An arginine on a helix of the target meets the starting binder in two ways, pairing its charge with an acidic residue while hydrophobic side chains lie against it. The target is a haloacid dehalogenase-like family hydrolase from Pseudomonadaceae, and the binder is a helical minibinder of 68 residues. All structures and binding effects here are computed rather than measured.

Target sequence: MSHVQAAIFDAFGTVIRIENARHPFRQLLKLGIAQGRRPKPDDASMLMRHPWGLAQAADHFGIDVTPAELARIQAELDAEVASIQPFADALACIEALRARGLKVAVCSNLAQPYGAAIERIFPGLESYGFSYEIGTLKPDRRIYEAVLTELAVDACKVWMIGDSQRCDRDGPIALGIKGHYLKRTGAGSPSDFRDLMAFKHSVFESRSP

Starting binder: MTFDELLKEIPKFSGQELEDALFFLEIFVDGDEDGEKILKKLKKLAKKGKKPEFKKEVKKFEKYVKER

A model of the two together, with the target as the first chain:
């Protein structure tokens, strides 16, 4: 374990952000409420474990949508997706890591329509561990295992970072990945990172004698 | 994940995971006045990072859910 070979990044809150939140799937669920459907805690998990757009989600949840309602919510989804922007330090960090020969992956709990934005903003990564493709969510070990397989790197040579202690630090650690917590605002512990430049420097320092 | 499981785990959430969970609670509350008061306080405590107070307020929300 003397030499890190890959880094896994969480997406939302870590490498990208939504600049103009519209919450389109939640709008869909609110239509269901108006039709007598009681929301379930598993609803978000279902949206993130299946490759569904709005129409398939409505169908699965038994929510009736008119073509006009579907088009309206679709426009909200399109606007939200269009507003996704990278963090500047994420662009710099990933570029620097890849320039040094490290493999890079994203591991994200997300609904299907958001995946293309990540691939557009960070093209050509070694793995895009998207929950809707793999069929499970962080911190289920299976999502990390899928990413490790695509990276073709032993877990002990992989670092991960993201803004969820459960999903991006503790979950990976259980598999032998060196997981880290990114806390961009507020007071954190000394072992936390405040930005991805600090993470990059720590990765490079770990490779030095 | 059940409601009981979610509410037990939510004090451990952070970042986008916490924001997503709080927004789901908002959908469940659906404008109900009693639930909105608890949710507003949960959001404030989360923003301030007051973990013990947040956990206490989650227990109030748990009671609200059982009655709703």
């Amino acid at each position: 374990m003397s030499h890190v070979q890959a880094a896994i990044f969480d997406a939302f809150g870590t490498v990208i952000r939504i600049e103009n939140a519209r919450h389109p799937f939640r709008q869909l669920l609110k239509l269901g409420i108006a039709q007598g459907r009681r929301p379930k805690p598993d609803d978000a998990s279902m949206l993130m474990r299946h490759p569904w757009g709005l129409a398939q989600a409505a169908d699965h949840f038994g929510i009736d949508v008119t073509p006009a309602e579907l088009a309206r919510i679709q426009a909200e989804l399109d606007a939200e997706v269009a507003s996704i922007q990278p963090f500047a330090d994420a662009l710099a960090c990933i570029e620097a890591l890849r320039a040094r020969g490290l493999k890079v992956a994203v591991c994200s709990n997300l609904a299907q329509p958001y995946g293309a934005a990540i691939e557009r903003i960070f093209p050509g990564l070694e793995s895009y561990g998207f929950s809707y493709e793999i069929g499970t969510l962080k911190p289920d070990r299976r999502i990390y295992e899928a990413v490790l397989t695509e990276l073709a790197v032993d877990a002990c040579k992989v670092w991960m970072i993201g803004d969820s202690q459960r999903c991006d630090r503790d979950g990976p650690i259980a598999l032998g990945i060196k997981g880290h917590y990114l806390k961009r605002t507020g007071a954190g512990s000394p072992s936390d990172f405040r930005d991805l430049m600090a993470f990059k420097h720590s990765v490079f320092e770990s490779r030095s004698p | 994940m059940t409601f009981d499981e979610l509410l037990k785990e939510i004090p451990k959430f952070s970042g986008q995971e916490l924001e997503d969970a709080l927004f789901f609670l908002e959908i469940f509350v659906d404008g109900d006045e009693d639930g909105e008061k608890i949710l507003k306080k949960l959001k404030k405590l989360a923003k301030k990072g007051k973990k013990p107070e947040f956990k206490k307020e989650v227990k109030k929300f748990e009671k609200y859910v059982k009655e709703r």

Each variant is built on the best design so far, called the parent sequence. Swaps are always in the binder, and target residues are marked as such.

The first variant has two swaps in helix 2, F to M at position 23 and I to L at position 27. F23 rests on target H23 and R26, and I27 on target R26 and P39. In silico, affinity improves, and both swaps are kept. M23 retains only target R26, while L27 adds target L29, K30 and I33. Leucine's shape may fit this patch better, though the two effects cannot be separated.

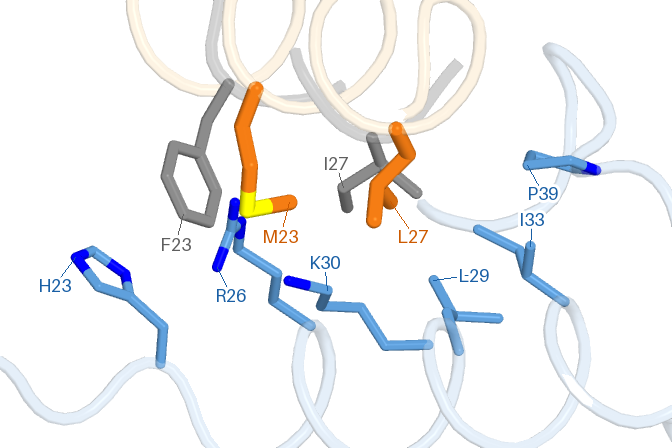
I to L at position 27 and F to M at position 23 near target R26 and I33, with old side chains gray, new ones orange and target residues blue. Here and below, any dashes link polar atoms that lie close in one sampled model; the discussion ignores those that don't recur across predictions.

Next come M to R at position 1 and E to Q at position 17. The M1 backbone hydrogen-bonds to target D42, while E17 bonds to target S164 and forms a salt bridge with target R166. Predicted binding trails the parent's by far, and no reliable pose emerges. Glutamine cannot preserve the charge pair, which may contribute.

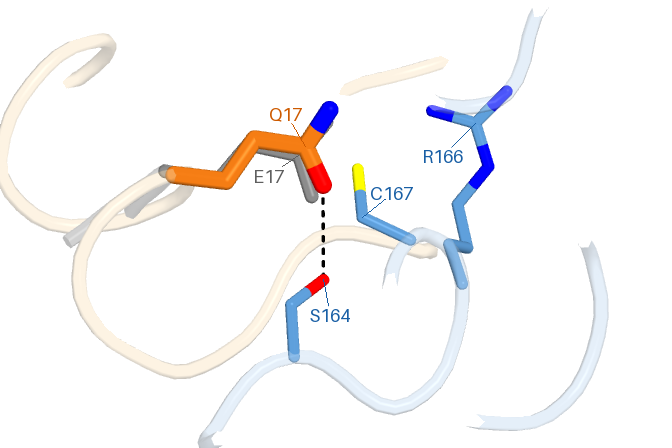
E to Q at position 17, beside target S164 and R166.

Another variant pairs F to Y at position 3 with L to G at position 27. F3 lies by target P41, and L27 covers the patch around target L29 and I33. These swaps are expected to leave a much weaker binder. Its placement is uncertain, but glycine probably both empties the patch and loosens the helix.

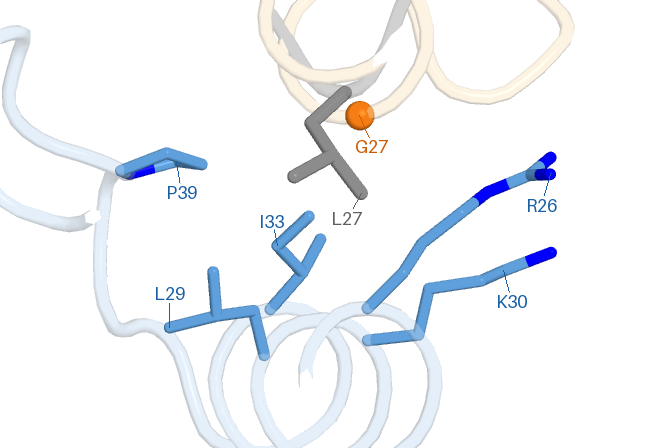
L to G at position 27, beside target L29, I33 and P39.

Now take F to L at position 3, M to F at position 23 and F to R at position 24. F3 adjoins target P41, M23 meets target R26, and F24 lies along target P39, K40 and P41. Computed affinity declines sharply, with no dependable model of the complex. Arginine plausibly suits this proline- and lysine-bearing loop less well than a nonpolar ring does.

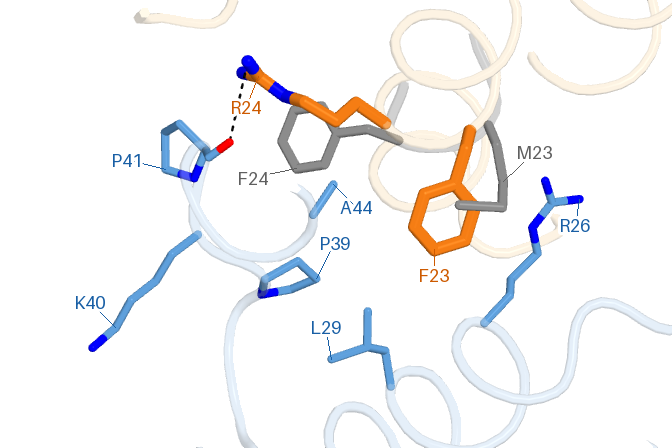
F to R at position 24 and M to F at position 23, near target R26, P39 and P41.

Tyrosines enter through M to Y at position 1, E to Y at position 9 and L to Y at position 27. M1 bonds to target D42, E9 grazes target R166, and L27 fills its patch. Modelled binding falls far behind the parent's. The pose is unresolved, so crowding at position 27 is only a possible cause.

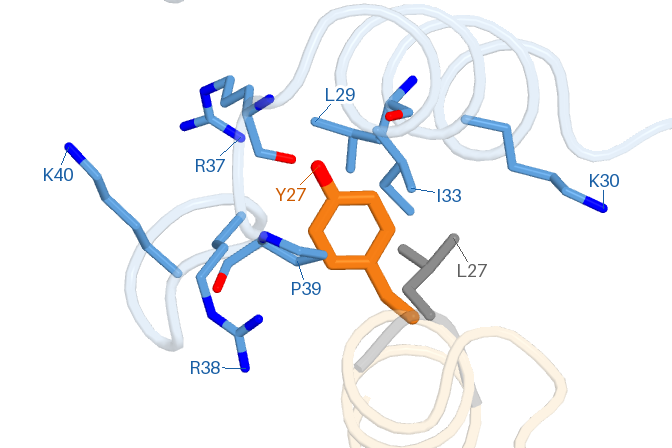
L to Y at position 27, overlaid on the parent's pose near target K30, I33 and P39.

The next swaps are E to V at position 17 and F to G at position 28. E17 engages target S164 and R166, whereas F28 only brushes target R38 and P39. The pair is predicted to weaken binding greatly, and no clear pose results. Valine cannot make glutamate's polar bonds, and glycine may destabilize helix 2.

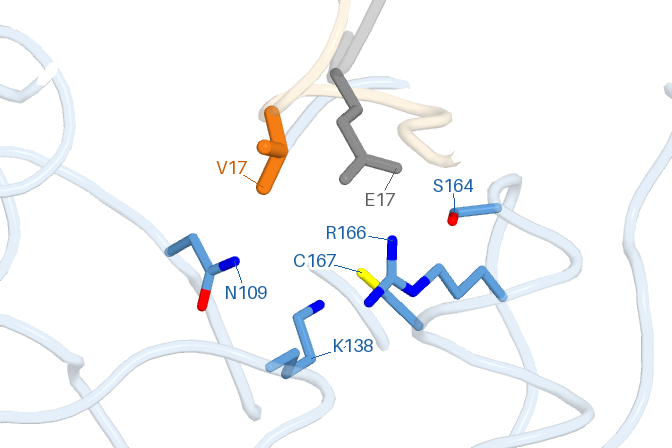
E to V at position 17, near target S164 and R166.

Consider M to L at position 1 with L to G at position 27, replacing the residues at target D42 and the target I33 patch. In silico, affinity drops steeply, and the binder cannot be placed reliably. Leucine could still make the backbone bond at position 1, so suspicion falls on the glycine.

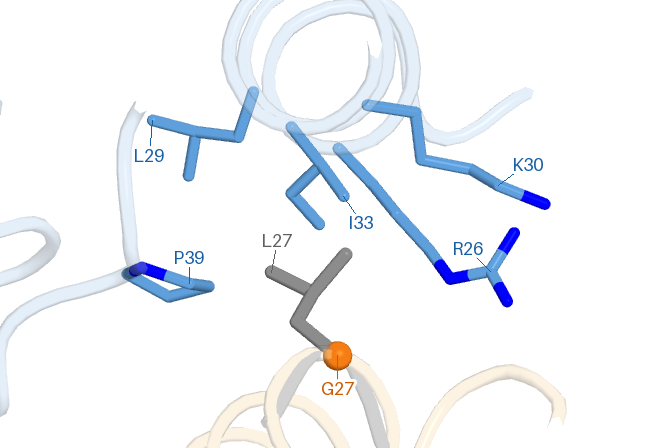
L to G at position 27, overlaid on the parent's pose near target L29 and I33.

The following variant combines D to F at position 20 with V to I at position 58. Neither old residue holds a steady contact in the parent, although D20 pairs with target R26 in the starting design. Predicted binding surpasses the parent's, and both swaps carry forward. The pose shifts, and F20 nestles among target F25, A44, L47, M48 and A111, while I58 stays out of contact. Burying a ring in this hydrophobic pocket probably outweighs the loss of E17's bond to target S164.

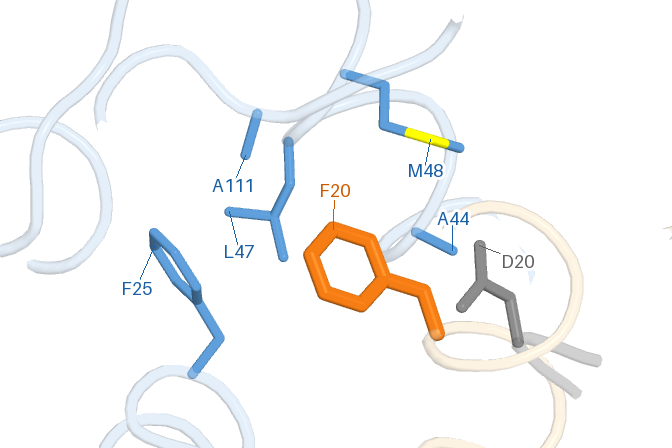
D to F at position 20, among target F25, A44, L47, M48 and A111.

This parent receives F to D at position 13, Q to V at position 16 and M to I at position 23. F13 leans on target R166, and M23 now on target F25, R26 and L29. Q16 fits against target F12, L110 and Y114 and hydrogen-bonds to the backbone of target A111. The swaps are expected to give a far weaker binder. No trustworthy pose is available, but valine lacks the bonding amide, and two beta-branched residues may weaken the helix.

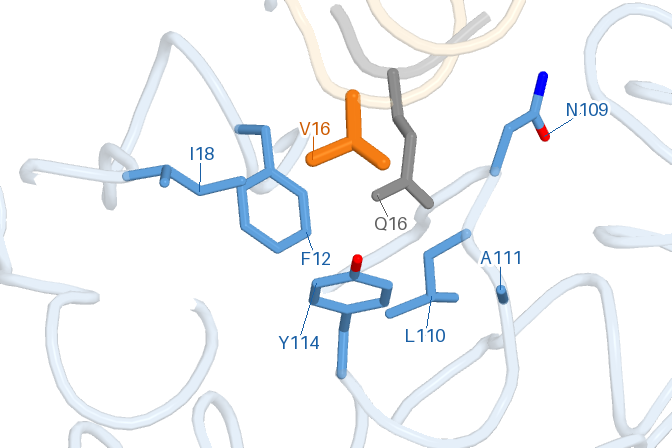
Q to V at position 16, near target F12, A111 and Y114.

Another variant has Q to Y at position 16 and E to N at position 19. Q16 occupies its niche by target A111, and E19 skims target H23. Computed affinity falls heavily, leaving the pose undetermined. Tyrosine may be too bulky to reproduce glutamine's fit and hydrogen bond.

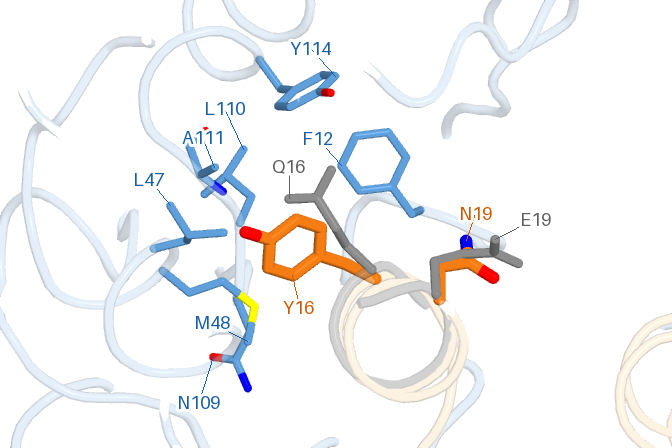
Q to Y at position 16 and E to N at position 19, overlaid on the parent's pose near target L110, A111 and Y114.

Next are L to Y at position 6 and F to H at position 24, both replacing residues that rest on the loop around target P41. Predicted binding lags far behind the parent's. Y6 and H24 still reach that proline, and H24 bonds to the backbone of target K40, but M1 and S14 lose their bonds to target D42 and D163. The new polar contact apparently cannot repay those losses.

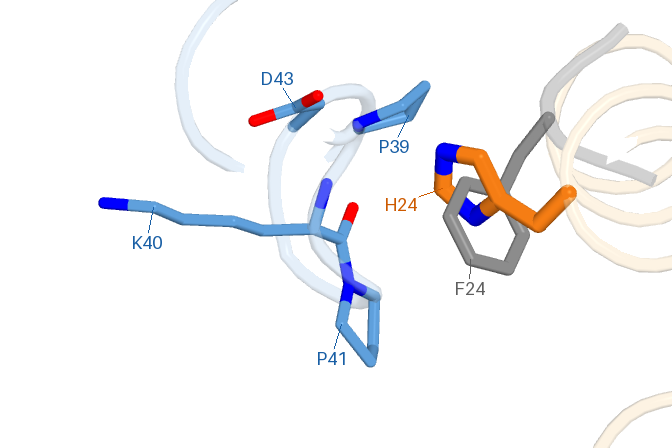
F to H at position 24, beside target P39, K40 and P41.

Now pair M to F at position 23 with F to L at position 24. M23 touches target F25, R26 and L29, and F24 spans target P39 to P41. These swaps are predicted to leave a weaker binder. The pose shifts, F23 trades target F25 for target K30, and L24 only grazes the loop. Leucine may lack the broad face that prolines favor.

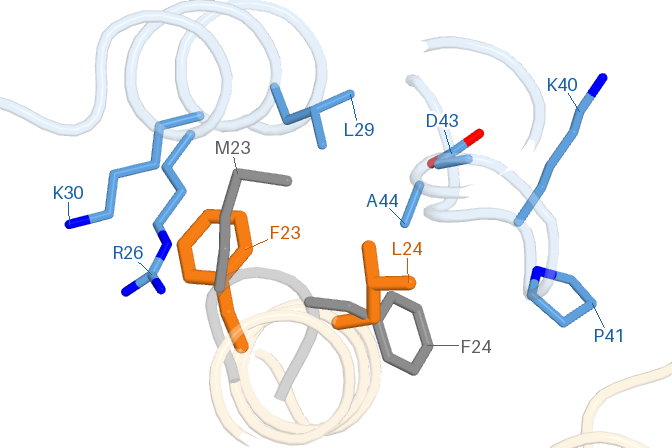
M to F at position 23 and F to L at position 24, near target R26, K30 and P41.

A further variant carries E to K at position 17 and A to L at position 21. E17 touches target M48 and pairs with target R166, while A21 just reaches target A44. In silico, affinity declines greatly, and no pose is convincing. Lysine would likely repel the arginine, and leucine may add crowding.

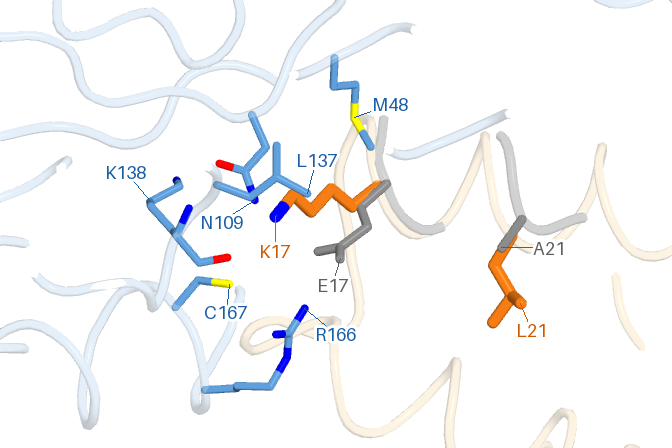
E to K at position 17 and A to L at position 21, overlaid on the parent's pose near target M48 and R166.

A single swap, K to E at position 12, changes a residue lying against target R166. Modelled binding exceeds the parent's, and the swap is retained. E12 touches the same arginine without a salt bridge, so the likely benefit is a more favorable charge nearby.

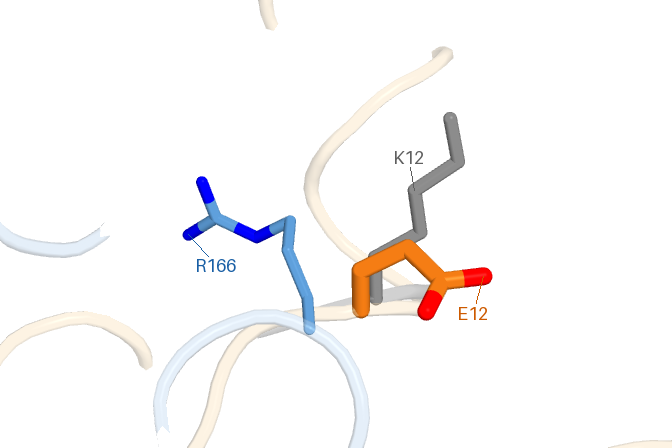
K to E at position 12, beside target R166.

Then come M to W at position 23 and K to Y at position 48. M23 sits against target F25, R26 and L29, and K48 brushes target T185. The expected result is a much weaker binder. W23 exchanges target F25 for target H23, Y48 holds no contact, and M1 and L6 lose their grip on target D42 and P41. The large indole may unseat the binder, despite new bonds around target D163.

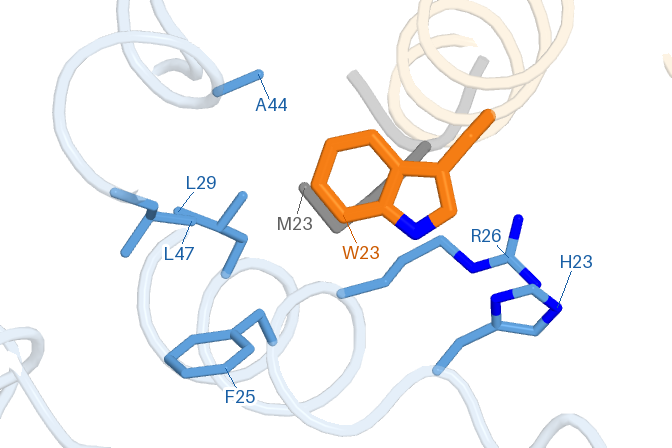
M to W at position 23, near target H23, F25 and R26.

Another pairing is M to R at position 1 with M to F at position 23. M1 bonds to target D42, and M23 lies by target F25. Computed affinity drops far below the parent's. R1 loses the bond, F23 meets target K30 instead of target F25, and F20 slips off target A111. As with tryptophan, a rigid ring seems unable to go where methionine does.

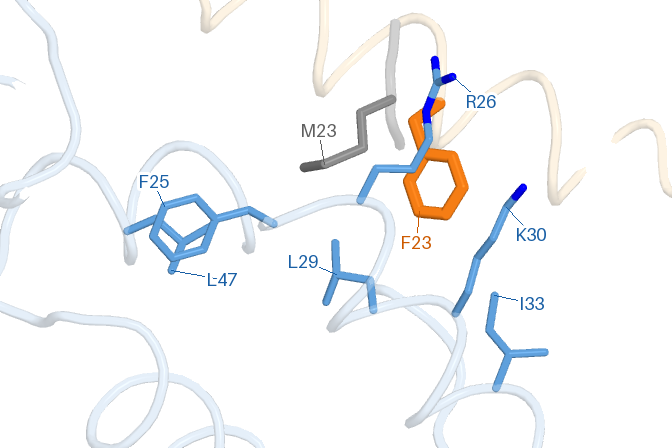
M to F at position 23, near target F25, L29 and K30.

The next variant has F to L at position 3 and F to Y at position 28. F3 now scarcely meets target P41, and F28 has no stable contact. Predicted binding surpasses the parent's, and both swaps stay. L3 and Y28 merely graze target P41 and P39, respectively, and L27 loses target R26. The contacts do not explain the gain.

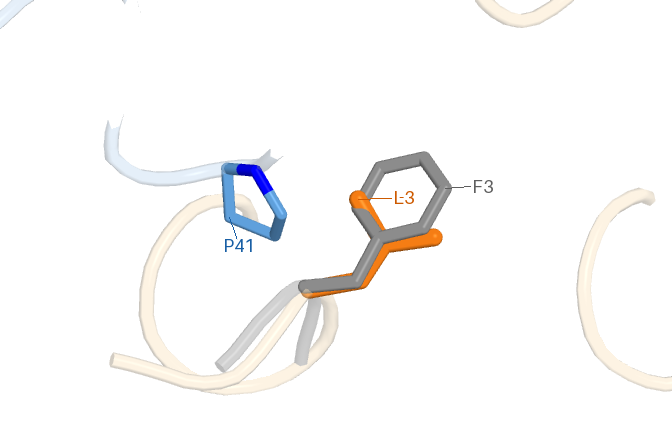
F to L at position 3, beside target P41.

Now combine E to Y at position 19, D to F at position 30 and Y to H at position 64. In this parent, E19 hydrogen-bonds to target H23, D30 skims target I33, and Y64 has no steady partner. The swaps are predicted to give a stronger binder, and all are kept. Y19 lies against and hydrogen-bonds to target H23 and E80, F30 rests on target K30, and L27 regains target R26. H64 makes no steady contact, so the rings at positions 19 and 30 are the likelier contributors, though neither is tested alone.

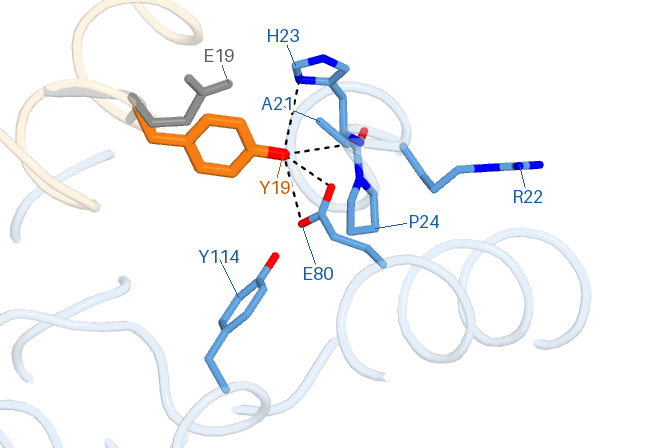
E to Y at position 19, near target H23 and E80.

This last variant is the best overall, with a confidently modelled interface and predicted binding far above that of the starting design.

Final binder: MTLDELLKEIPEFSGQELYFALMFLELYVFGDEDGEKILKKLKKLAKKGKKPEFKKEIKKFEKHVKER

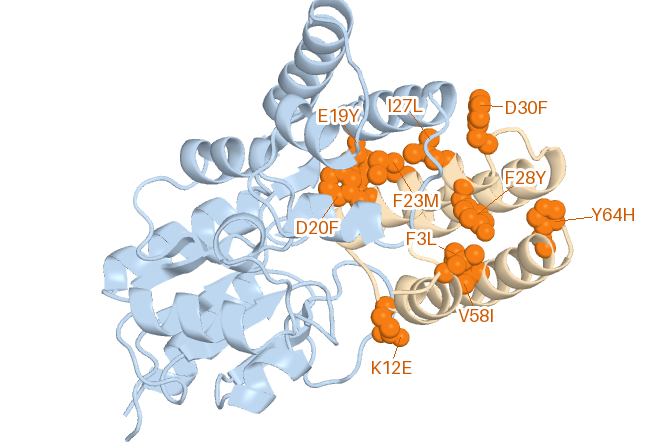
The final complex, with the target pale blue, the binder pale orange and side chains that differ from the start as orange spheres.

The predictions favor an interface carried by helix 2, although most preferences are inferred from combined swaps. Its hydrophobic positions take an aromatic F20 in the pocket by target L47 and M48, a flexible M23 against target F25, a flat F24 across target P39 to P41, and an aliphatic L27 by target L29 and I33. Its polar bonds come from Q16 to the backbone of target A111, Y19 to target H23 and E80, and the acidic E17 and E26 to target R166 and R26, respectively. Nearby, position 12 prefers glutamate to lysine.

The predictions disfavor positive charge near target R166, loss of the acid at position 17, valine or tyrosine at 16, rings or beta-branching at 23, polar or smaller side chains at 24, and glycine or tyrosine at 27.